The target was UDP-4-amino-4,6-dideoxy-N-acetyl-beta-L-altrosamine N-acetyltransferase from Synergistota.

Target sequence: MNRKVIFKDLTEVPALAPLILKWRNSPEVRAQMLRQHLISEEEHARWLETVSKAGASTFVRVAFWGDRPFGVVNLSDVDRAFSCALWGLYIGEPDLRGRGLGKALLAHLLFWGFEELSLYRLYASVLEKNTAAQVLYGKAGFRDEGVWKGHVLTERGRQDLLWVGMTAPEWPRYREKAKNWLL

Starting minibinder sequence: MEEEIEKLVELFELFVEDPELQDIYEEELEEQIRKLLKDDSDQEAFRDFFYYSVRRGMSPEDFKKALKLFLE

Predicted complex (target, then binder):
């Protein structure tokens, strides 16, 4: 099934805010997050205000496969002076995991940060046990930048937090691959 | 394919165990990478991931999972 993946800013689809909360509170998404507590409606409402304000440093786009919303990409801690951003992504719909859609999310994020926003640097963290994300980020050309030992406390104990990054001079080498991931 | 995967896991274990073996087996590693990955950017990304995984001491089981995911 060769549906297009399209993206809309959350501010253009505010009715999806409850779905985002549902996704973030699902066990599978929580297990891959830095902070794994259940998010309250009050906490979620405060977050929505933060991303909707003029001058926000966090930007959220919802991914659609056909007419179906399925995931999120975000740029956070966007710093115009240093020209960099922290990023994240997830697939919220369980039946759409393992189908290659993570590549489309990451490809969009790369074009968004490096080309739409002309940022110099994109960086993110990933849990030590999240092998799928580590591979995806590596295939996209992200390079390791460090390890925060035992930083994340989970129900199964502590995990290292791995850091990855890419700079604008590195991006052209991976651009054509990322473009093909959007198709 | 499984044979190439097992060879890369073996090389990974050797590189983790003894950093001096990296120079000795570098050409063999490159040959296995070219057999399994046809795209130059995939080869470069995998090479960087391989050495990073060695440096941080990824378990062979986790590395084998990662390798299989790279090939998808």
């Amino acid at each position: 099934m060769n549906r297009k993946v399209i993206f809309k800013d959350l501010t253009e689809v505010p009715a999806l805010a409850p779905l985002i909360l549902k996704w973030r509170n699902s066990p599978e998404v929580r297990a891959q997050m830095l902070r794994q507590h259940l998010i309250s409606e009050e906490e979620h409402a405060r977050w929505l205000e933060t991303v909707s304000k003029a001058g926000a440093s966090t930007f959220v786009r919802v991914a659609f496969w056909g007419d179906r919303p399925f995931g999120v990409v975000n740029l956070s801690d966007v710093d115009r002076a240093f020209s960099c951003a922290l990023w994240g992504l997830y697939i919220g719909e369980p039946d759409l995991r393992g189908r290659g859609l993570g590549k489309a999310l990451l490809a969009h994020l790369l074009f968004w940060g490096f080309e739409e926003l002309s940022l110099y640097r994109l960086y993110a963290s990933v849990l030590e046990k999240n092998t799928a994300a580590q591979v995806l980020y590596g295939k996209a050309g992200f390079r390791d930048e460090g390890v925060w030992k035992g930083h994340v406390l989970t129900e199964r104990g502590r995990q290292d937090l791995l850091w990855v990054g890419m700079t604008a001079p590195e991006w052209p080498r991976y651009r054509e691959k990322a473009k093909n991931w959007l198709l | 394919m499984e044979e190439e995967i097992e060879k890369l896991v073996e090389l990974f274990e050797l590189f983790v165990e003894d950093p001096e073996l990296q120079d000795i087996y570098e050409e063999e590693l490159e040959e296995q990478i070219r057999k399994l990955l046809k795209d130059d950017s995939d080869q470069e990304a995998f090479r960087d991931f391989f050495y990073y995984s060695v440096r941080r001491g990824m378990s062979p089981e986790d590395f084998k999972k990662a390798l299989k995911l790279f090939l998808e």

All structures and all effects on binding came from computational prediction, and none was measured.

Trial 1 changed Tyr52 to Asp in the binder's third helix. With this replacement in place, predicted binding was far stronger than for the starting design. The tyrosine had simply rested against target Asp144. The aspartate kept that contact, hydrogen-bonded to the same residue's backbone and formed a salt bridge with target Arg143. Nearby, binder Arg56 gained a salt bridge with target Asp144. The new polar bonds apparently outweighed the cost of bringing like charges together, binder Asp52 beside target Asp144 and binder Arg55 beside target Arg143. This variant became the incumbent, the design on which further replacements were made.

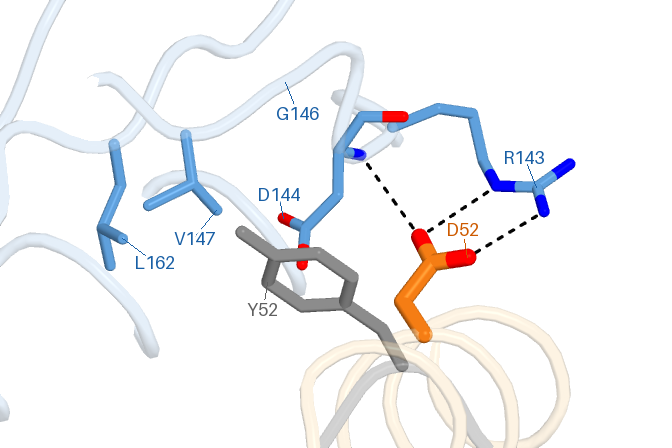
Tyr52 to Asp near target Arg143 and Asp144, with the old side chain in gray, the new one in orange and target residues in blue. Throughout, dashed lines are the polar contacts of just the one model drawn; a bond that most other predictions lack is treated as absent in the text.

Trial 2 combined Arg55 to Ile with Arg56 to His, both in helix 3. Much weaker binding was computed for the pair, and it was dropped. Binder Arg55 had only sat near the like charge of target Arg143, but Arg56 had bonded to target Gln134 and Asp144 while lying against Val147 and Leu162. The variant could not be placed reliably on the target, so its contacts were unknown. Losing the interactions of Arg56 was a plausible cause, although neither replacement was tested alone.

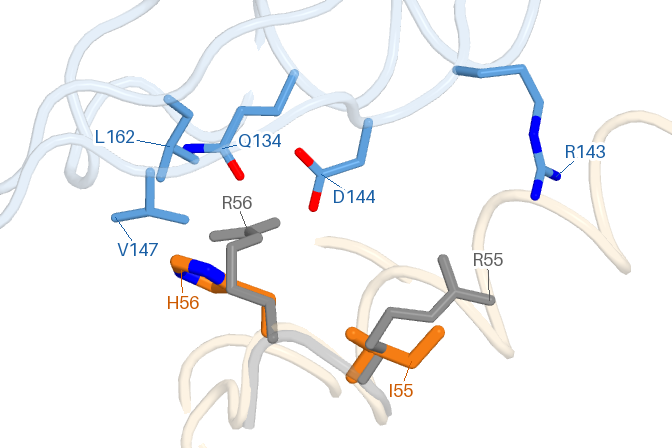
Arg55 to Ile and Arg56 to His, with target Gln134, Arg143, Asp144, Val147 and Leu162.

Trial 3 changed Asp62 to Val and Leu69 to Ile in helix 4. Versus the incumbent, this variant was predicted to be much the weaker binder and was set aside. Binder Asp62 had grazed target Lys129 and Thr131, whereas valine made no lasting contact. Binder Leu69 had covered target Thr131, Ala132 and Val135, with a backbone hydrogen bond to Lys139. Isoleucine lost that bond and the Ala132 contact, and binder Lys65 came off target Thr131. Branching closer to the backbone may have spoiled the fit against the target helix, but either replacement could have contributed.

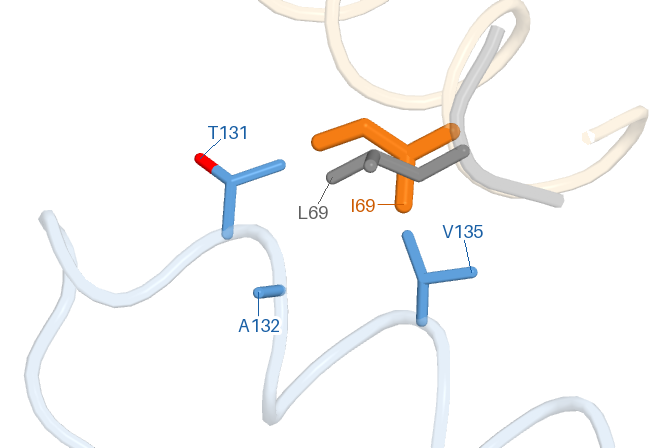
Leu69 to Ile beside target Thr131, Ala132 and Val135.

Trial 4 changed Glu2 to Gln in helix 1. With glutamine in place, modelled binding was about the same as for the incumbent, which was retained. Neither side chain had a consistent partner on the target, so removing this charge presumably mattered little to the interface.

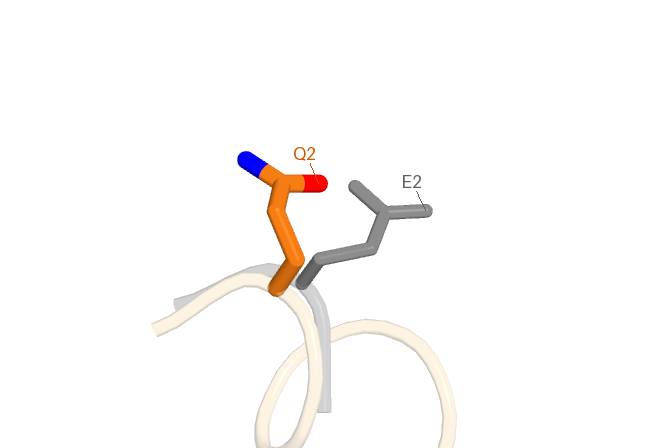
Glu2 to Gln, with no target residue near enough to draw.

Trial 5 changed Phe70 to Leu in helix 4. The calculation gave far weaker binding, and phenylalanine stayed. It had lain against target Val135 and Lys139 and shared a backbone hydrogen bond with the lysine. With leucine, no dependable arrangement of the complex emerged. This single replacement suggested that being hydrophobic was not enough here, and that the size or flat face of the ring mattered.

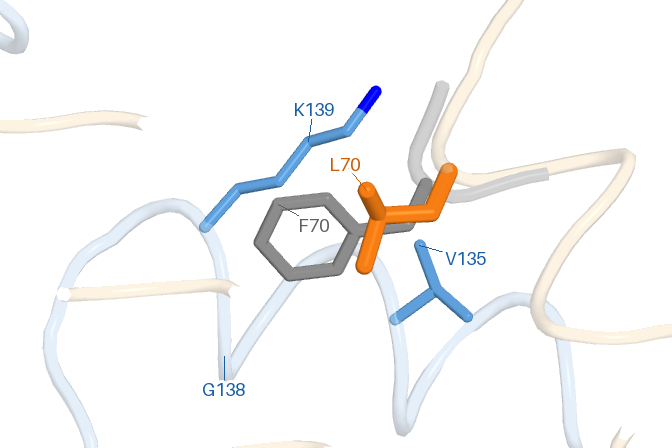
Phe70 to Leu beside target Val135, Gly138 and Lys139.

Trial 6 paired Arg56 to Met in helix 3 with Ala66 to His in helix 4. Against the incumbent, the variant was expected to bind far more weakly and was not kept. Its position on the target was uncertain, leaving only chemical inference. Methionine could not reproduce the arginine's salt bridge with target Asp144, and histidine may have crowded the spot where alanine had just reached target Thr131 and Val135. These possibilities could not be separated.

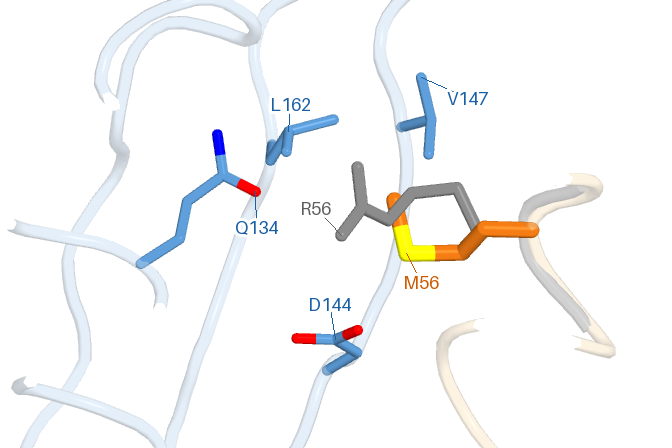
Arg56 to Met among target Gln134, Asp144, Val147 and Leu162.

Trial 7 changed Asp52 to Thr. With threonine there, predicted binding was much weaker than for the incumbent, so aspartate remained. Threonine still touched target Asp144 but lost the hydrogen bond to its backbone and the salt bridge with target Arg143. Other contacts shifted: binder Glu44 paired with target Arg143 and binder Arg55 with target Asp144, while helix 4 lost some contact. Since both tyrosine and threonine had fared far worse than aspartate, the carboxylate seemed to be what suited this position.

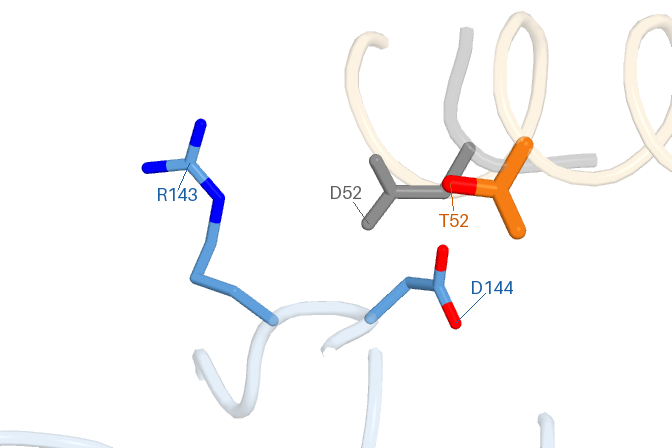
Asp52 to Thr beside target Arg143 and Asp144.

Trial 8 changed Ser41 to Val and Ala45 to Leu, a turn apart in helix 3. Tighter binding was computed for the pair, and the variant became the incumbent. Valine leaned on target Tyr174, as serine had. Alanine had reached only target Lys139, whereas leucine extended to Tyr174 and Lys177 as well. Binder Glu44 gained a hydrogen bond to target Tyr174, and binder Leu69 lost its backbone bond to target Lys139. More nonpolar surface against the tyrosine ring and the hydrocarbon stems of the lysines may have helped, though this trial could not apportion the gain.

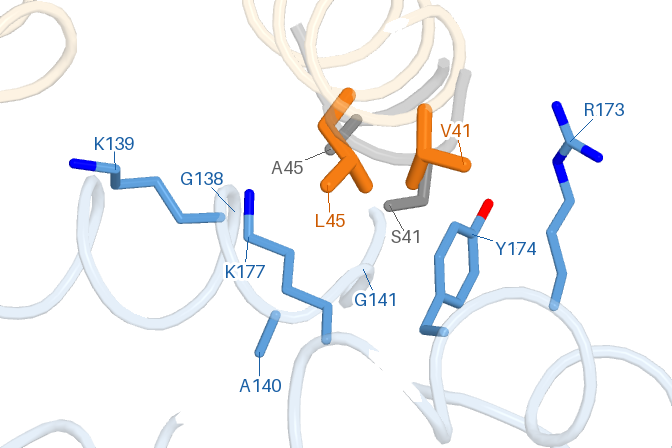
Ser41 to Val and Ala45 to Leu, with target Lys139, Arg173, Tyr174 and Lys177.

Trial 9 changed Ile24 to Lys in helix 2, along with Ser53 to Lys and Arg56 to Ile in helix 3. Versus the incumbent, the variant was predicted to be much the stronger binder, and all three replacements were carried forward. Binder position 24 did not engage the target before or after. Ser53 had also lacked a partner, but the longer lysine lay along target Gln134, hydrogen-bonded to it and formed a salt bridge with target Asp144. Those had been the polar partners of binder Arg56, whose nonpolar contacts with target Val147 and Leu162 passed to isoleucine. Dividing the arginine's work between a charged residue and a hydrophobic one was a likely explanation, though no replacement was isolated.

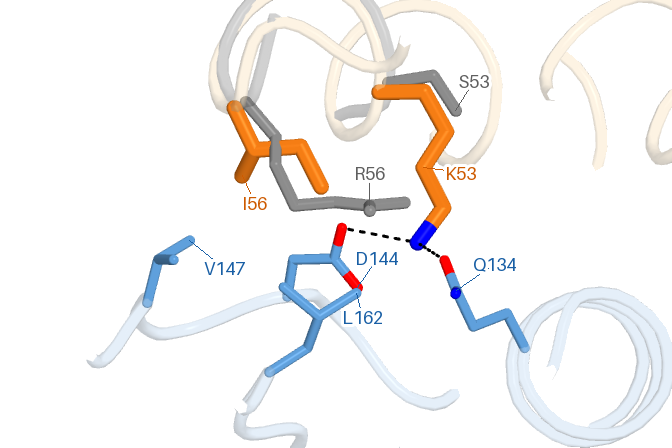
Ser53 to Lys and Arg56 to Ile, with target Gln134, Asp144, Val147 and Leu162.

Trial 10 combined Leu45 to Ala with Ile56 to Asp. With both in place, modelled binding was far weaker than for the incumbent, which stood. The prediction did not settle on a trustworthy complex. Alanine shortened a side chain that had spanned target Lys139, Tyr174 and Lys177, while aspartate put a charge where isoleucine had met target Val147 and Leu162. Stripping water from a carboxylate beside nonpolar groups is costly, but this trial alone could not assign the loss.

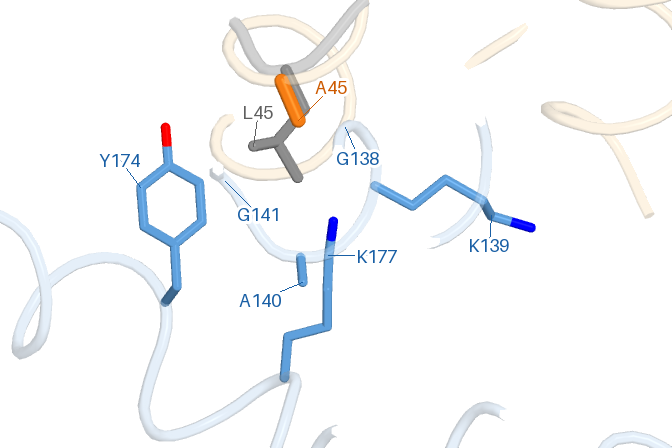
Leu45 to Ala near target Lys139, Tyr174 and Lys177.

Trial 11 changed Phe46 to Leu in helix 3. Computed binding was essentially unaltered, and the replacement was not adopted. Although this helix supplied much of the interface, neither residue at position 46 kept contact with the target, which probably explained the tolerance.

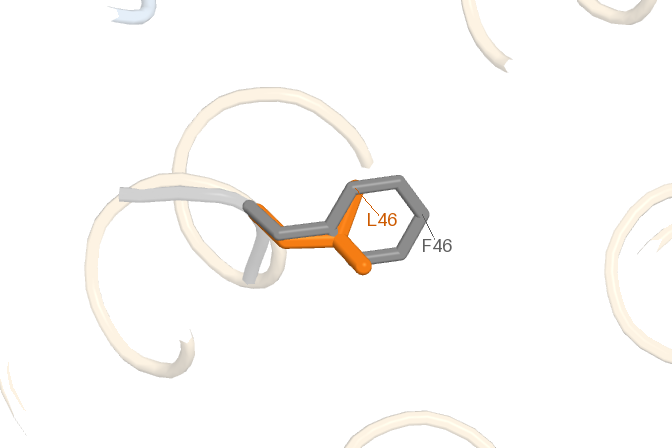
Phe46 to Leu, with no target residue within drawing distance.

Trial 12 changed Leu45 to Ala by itself. Compared with the incumbent, the variant was predicted to be about as good a binder, and leucine was retained. Alanine only skimmed the target residues that leucine had pressed against. Binder Glu44 lost its hydrogen bond to target Tyr174, while binder Leu69 regained its backbone bond to target Lys139. Leucine's extra contacts thus appeared dispensable, which pointed to Ile56 to Asp as the damaging change in trial 10. The result also hinted that Val41 had mattered in trial 8, although the surrounding sequence had since changed.

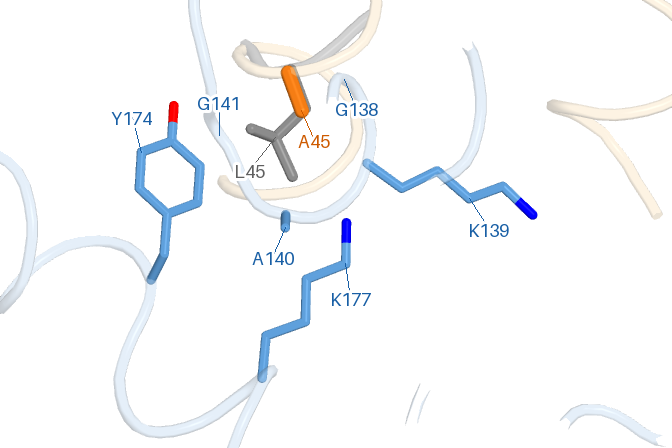
Leu45 to Ala, shown with target Gly138, Lys139, Tyr174 and Lys177.

Trial 13 changed Leu45 to Phe, Lys53 to Phe and Arg55 to Lys. With these in helix 3, expected binding fell far below that of the incumbent, and the variant was discarded. No reliable binding geometry was available to explain the loss. Phenylalanine at binder position 53 could not have kept the lysine's polar bonds to target Gln134 and Asp144. The added bulk at position 45 might also have hurt, as might disturbing the hydrogen bond from binder Arg55 to the backbone of target Asp144.

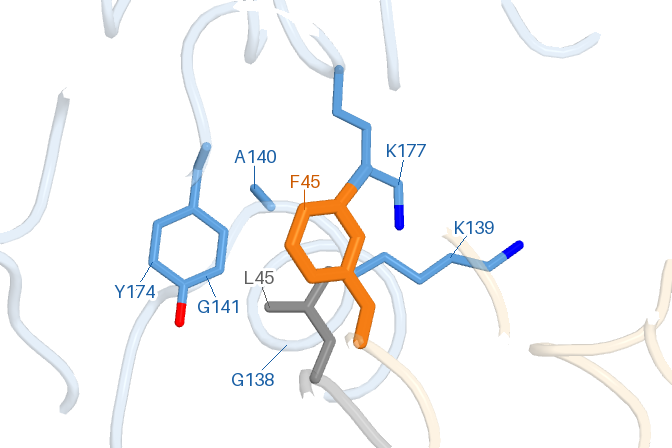
Leu45 to Phe near target Lys139, Tyr174 and Lys177.

Trial 14 changed Phe49 to Leu in helix 3, with Met58 to Ala and Glu72 to Asp in loop regions. Much weaker binding was computed, and the incumbent stayed. Binder Phe49 had rested on target Val135, a contact that leucine did not maintain. Alanine gave up methionine's faint contact with target Gln134, while either acid at position 72 merely brushed target Lys139. The bond from binder Glu44 to target Tyr174 also disappeared. Reduced cover over target Val135 was a reasonable suspect, but the loop replacements could not be cleared.

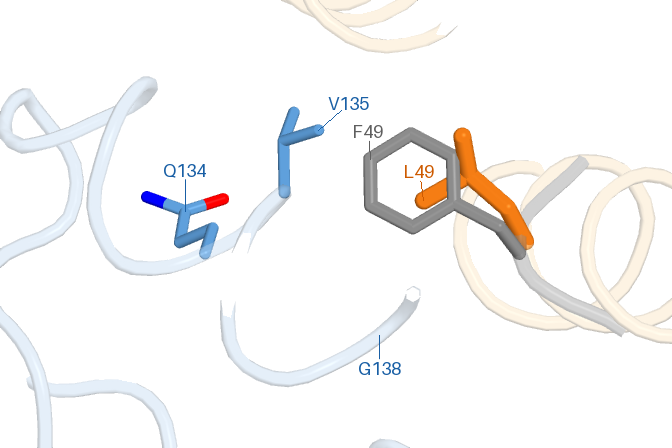
Phe49 to Leu beside target Gln134, Val135 and Gly138.

Trial 15 paired Val41 to Ile with Leu45 to Phe. Versus the incumbent, this variant was modelled as a far weaker binder and was rejected. Phenylalanine touched the same target residues as leucine, but isoleucine lost valine's contact with target Tyr174, and binder Glu44 lost its hydrogen bond to that tyrosine. Enlarging both neighbours may have pushed this end of helix 3 away from the target, though neither enlargement was examined separately.

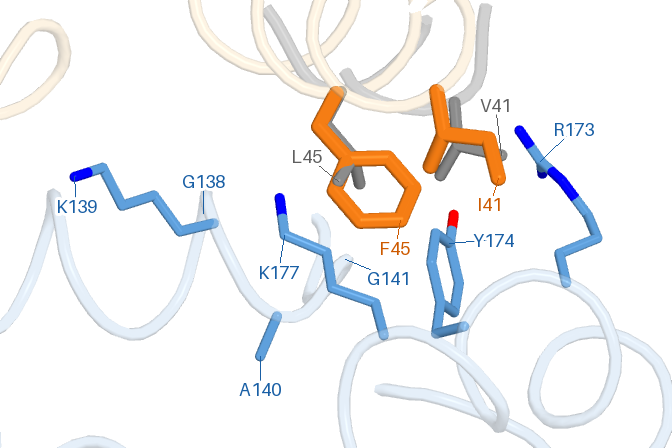
Val41 to Ile and Leu45 to Phe, with target Lys139, Arg173, Tyr174 and Lys177.

Trial 16 changed Val41 to Ala and Phe70 to Ser. With these smaller residues, predicted binding was much weaker than for the incumbent, and neither was kept. Alanine no longer held against target Tyr174, and binder Glu44 again lost its bond there. Serine preserved the backbone hydrogen bond with target Lys139 but none of the ring's packing against Val135 and Lys139. This agreed with trial 5 in suggesting a need for the ring, although the change at position 41 may have added to the loss.

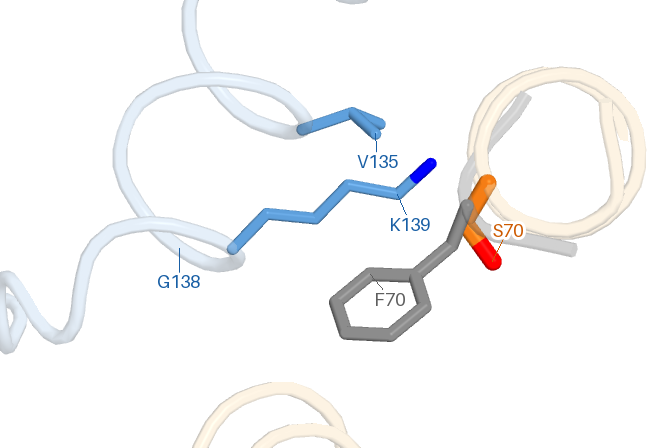
Phe70 to Ser beside target Val135, Gly138 and Lys139.

Trial 17 changed Asp52 to Met, Met58 to Asn and Leu69 to Phe. The calculation returned far weaker binding, leaving the incumbent in place. Like threonine earlier, methionine at position 52 touched target Asp144 without bonding to its backbone or to target Arg143. Binder Glu44 and Arg55 again picked up salt bridges, but binder Lys53 lost its bridge to target Asp144 and binder Ile56 left target Val147. Asparagine lost the slight contact with target Gln134, while phenylalanine kept leucine's partners. The missing carboxylate offered an explanation consistent with trial 7, without excluding effects of the other replacements.

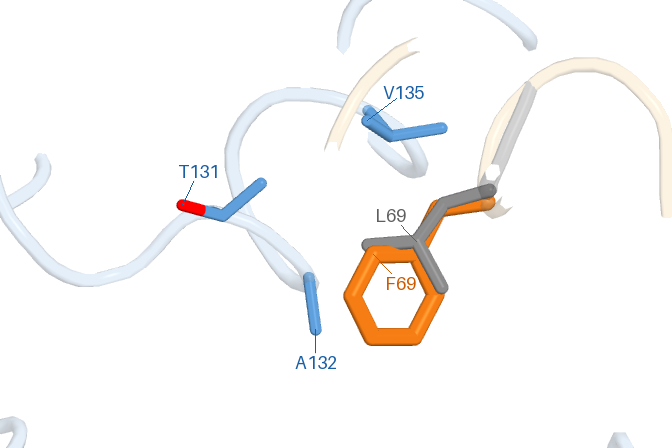
Leu69 to Phe beside target Thr131, Ala132 and Val135.

Trial 18 changed Asp62 to Tyr in helix 4. Relative to the incumbent, the variant was expected to bind about equally well, so aspartate stayed. In the incumbent it formed a salt bridge with target Lys129, whereas tyrosine lay against target Lys129 and Thr131. An ionic contact had apparently been traded for packing of similar worth.

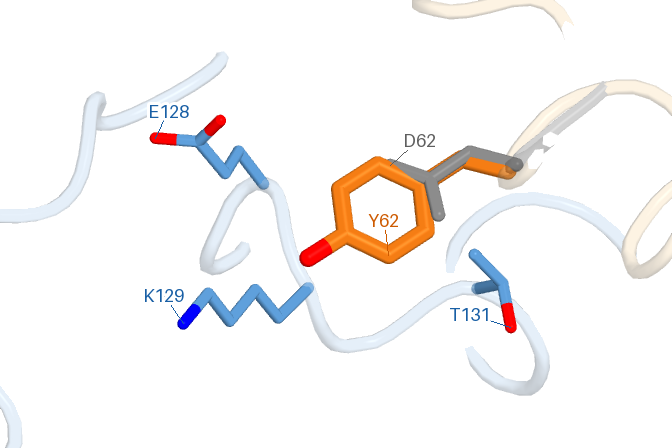
Asp62 to Tyr near target Glu128, Lys129 and Thr131.

The best design overall was the one from trial 9, predicted to bind far more strongly than the start and with a confidently modelled interface. It carried Ile24 to Lys, Ser41 to Val, Ala45 to Leu, Tyr52 to Asp, Ser53 to Lys and Arg56 to Ile.

Final sequence: MEEEIEKLVELFELFVEDPELQDKYEEELEEQIRKLLKDDVDQELFRDFFYDKVRIGMSPEDFKKALKLFLE

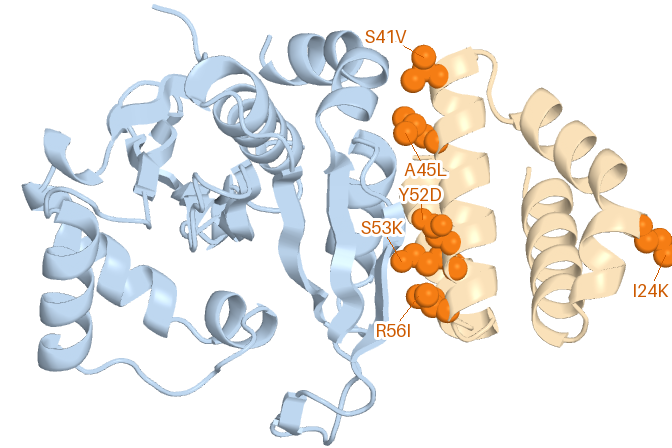
The whole final complex, with the target in pale blue, the binder in pale orange and side chains that differ from the start as orange spheres.

The predictions favored a binder that met this target through helices 3 and 4. Along the target's strands, the clearest preference was for aspartate at binder position 52, bonding to target Arg143 and the backbone of Asp144, with binder Asp48 and Arg55 alongside. Also favored, as a combination, were lysine at 53 for target Gln134 and Asp144 and a hydrophobic isoleucine at 56 for target Val147 and Leu162. The target helix around Val135 suited nonpolar side chains: binder Phe70 above all, and Phe49 and Leu69 on less direct evidence. Near target Tyr174, the models favored valine at binder position 41 and accepted leucine or alanine at 45, while binder Asp42 and Glu44 paired with target Lys177 and Arg173, respectively. Binder positions 2, 46 and 62 each tolerated the replacement tried there alone.

The predictions argued most directly against giving up the carboxylate at binder position 52 or the ring at 70, and by comparison between trials against an acid at 56. They also disfavored combinations that enlarged both 41 and 45, replaced Leu69, or removed the positive side chain serving target Gln134 and Asp144 without supplying another.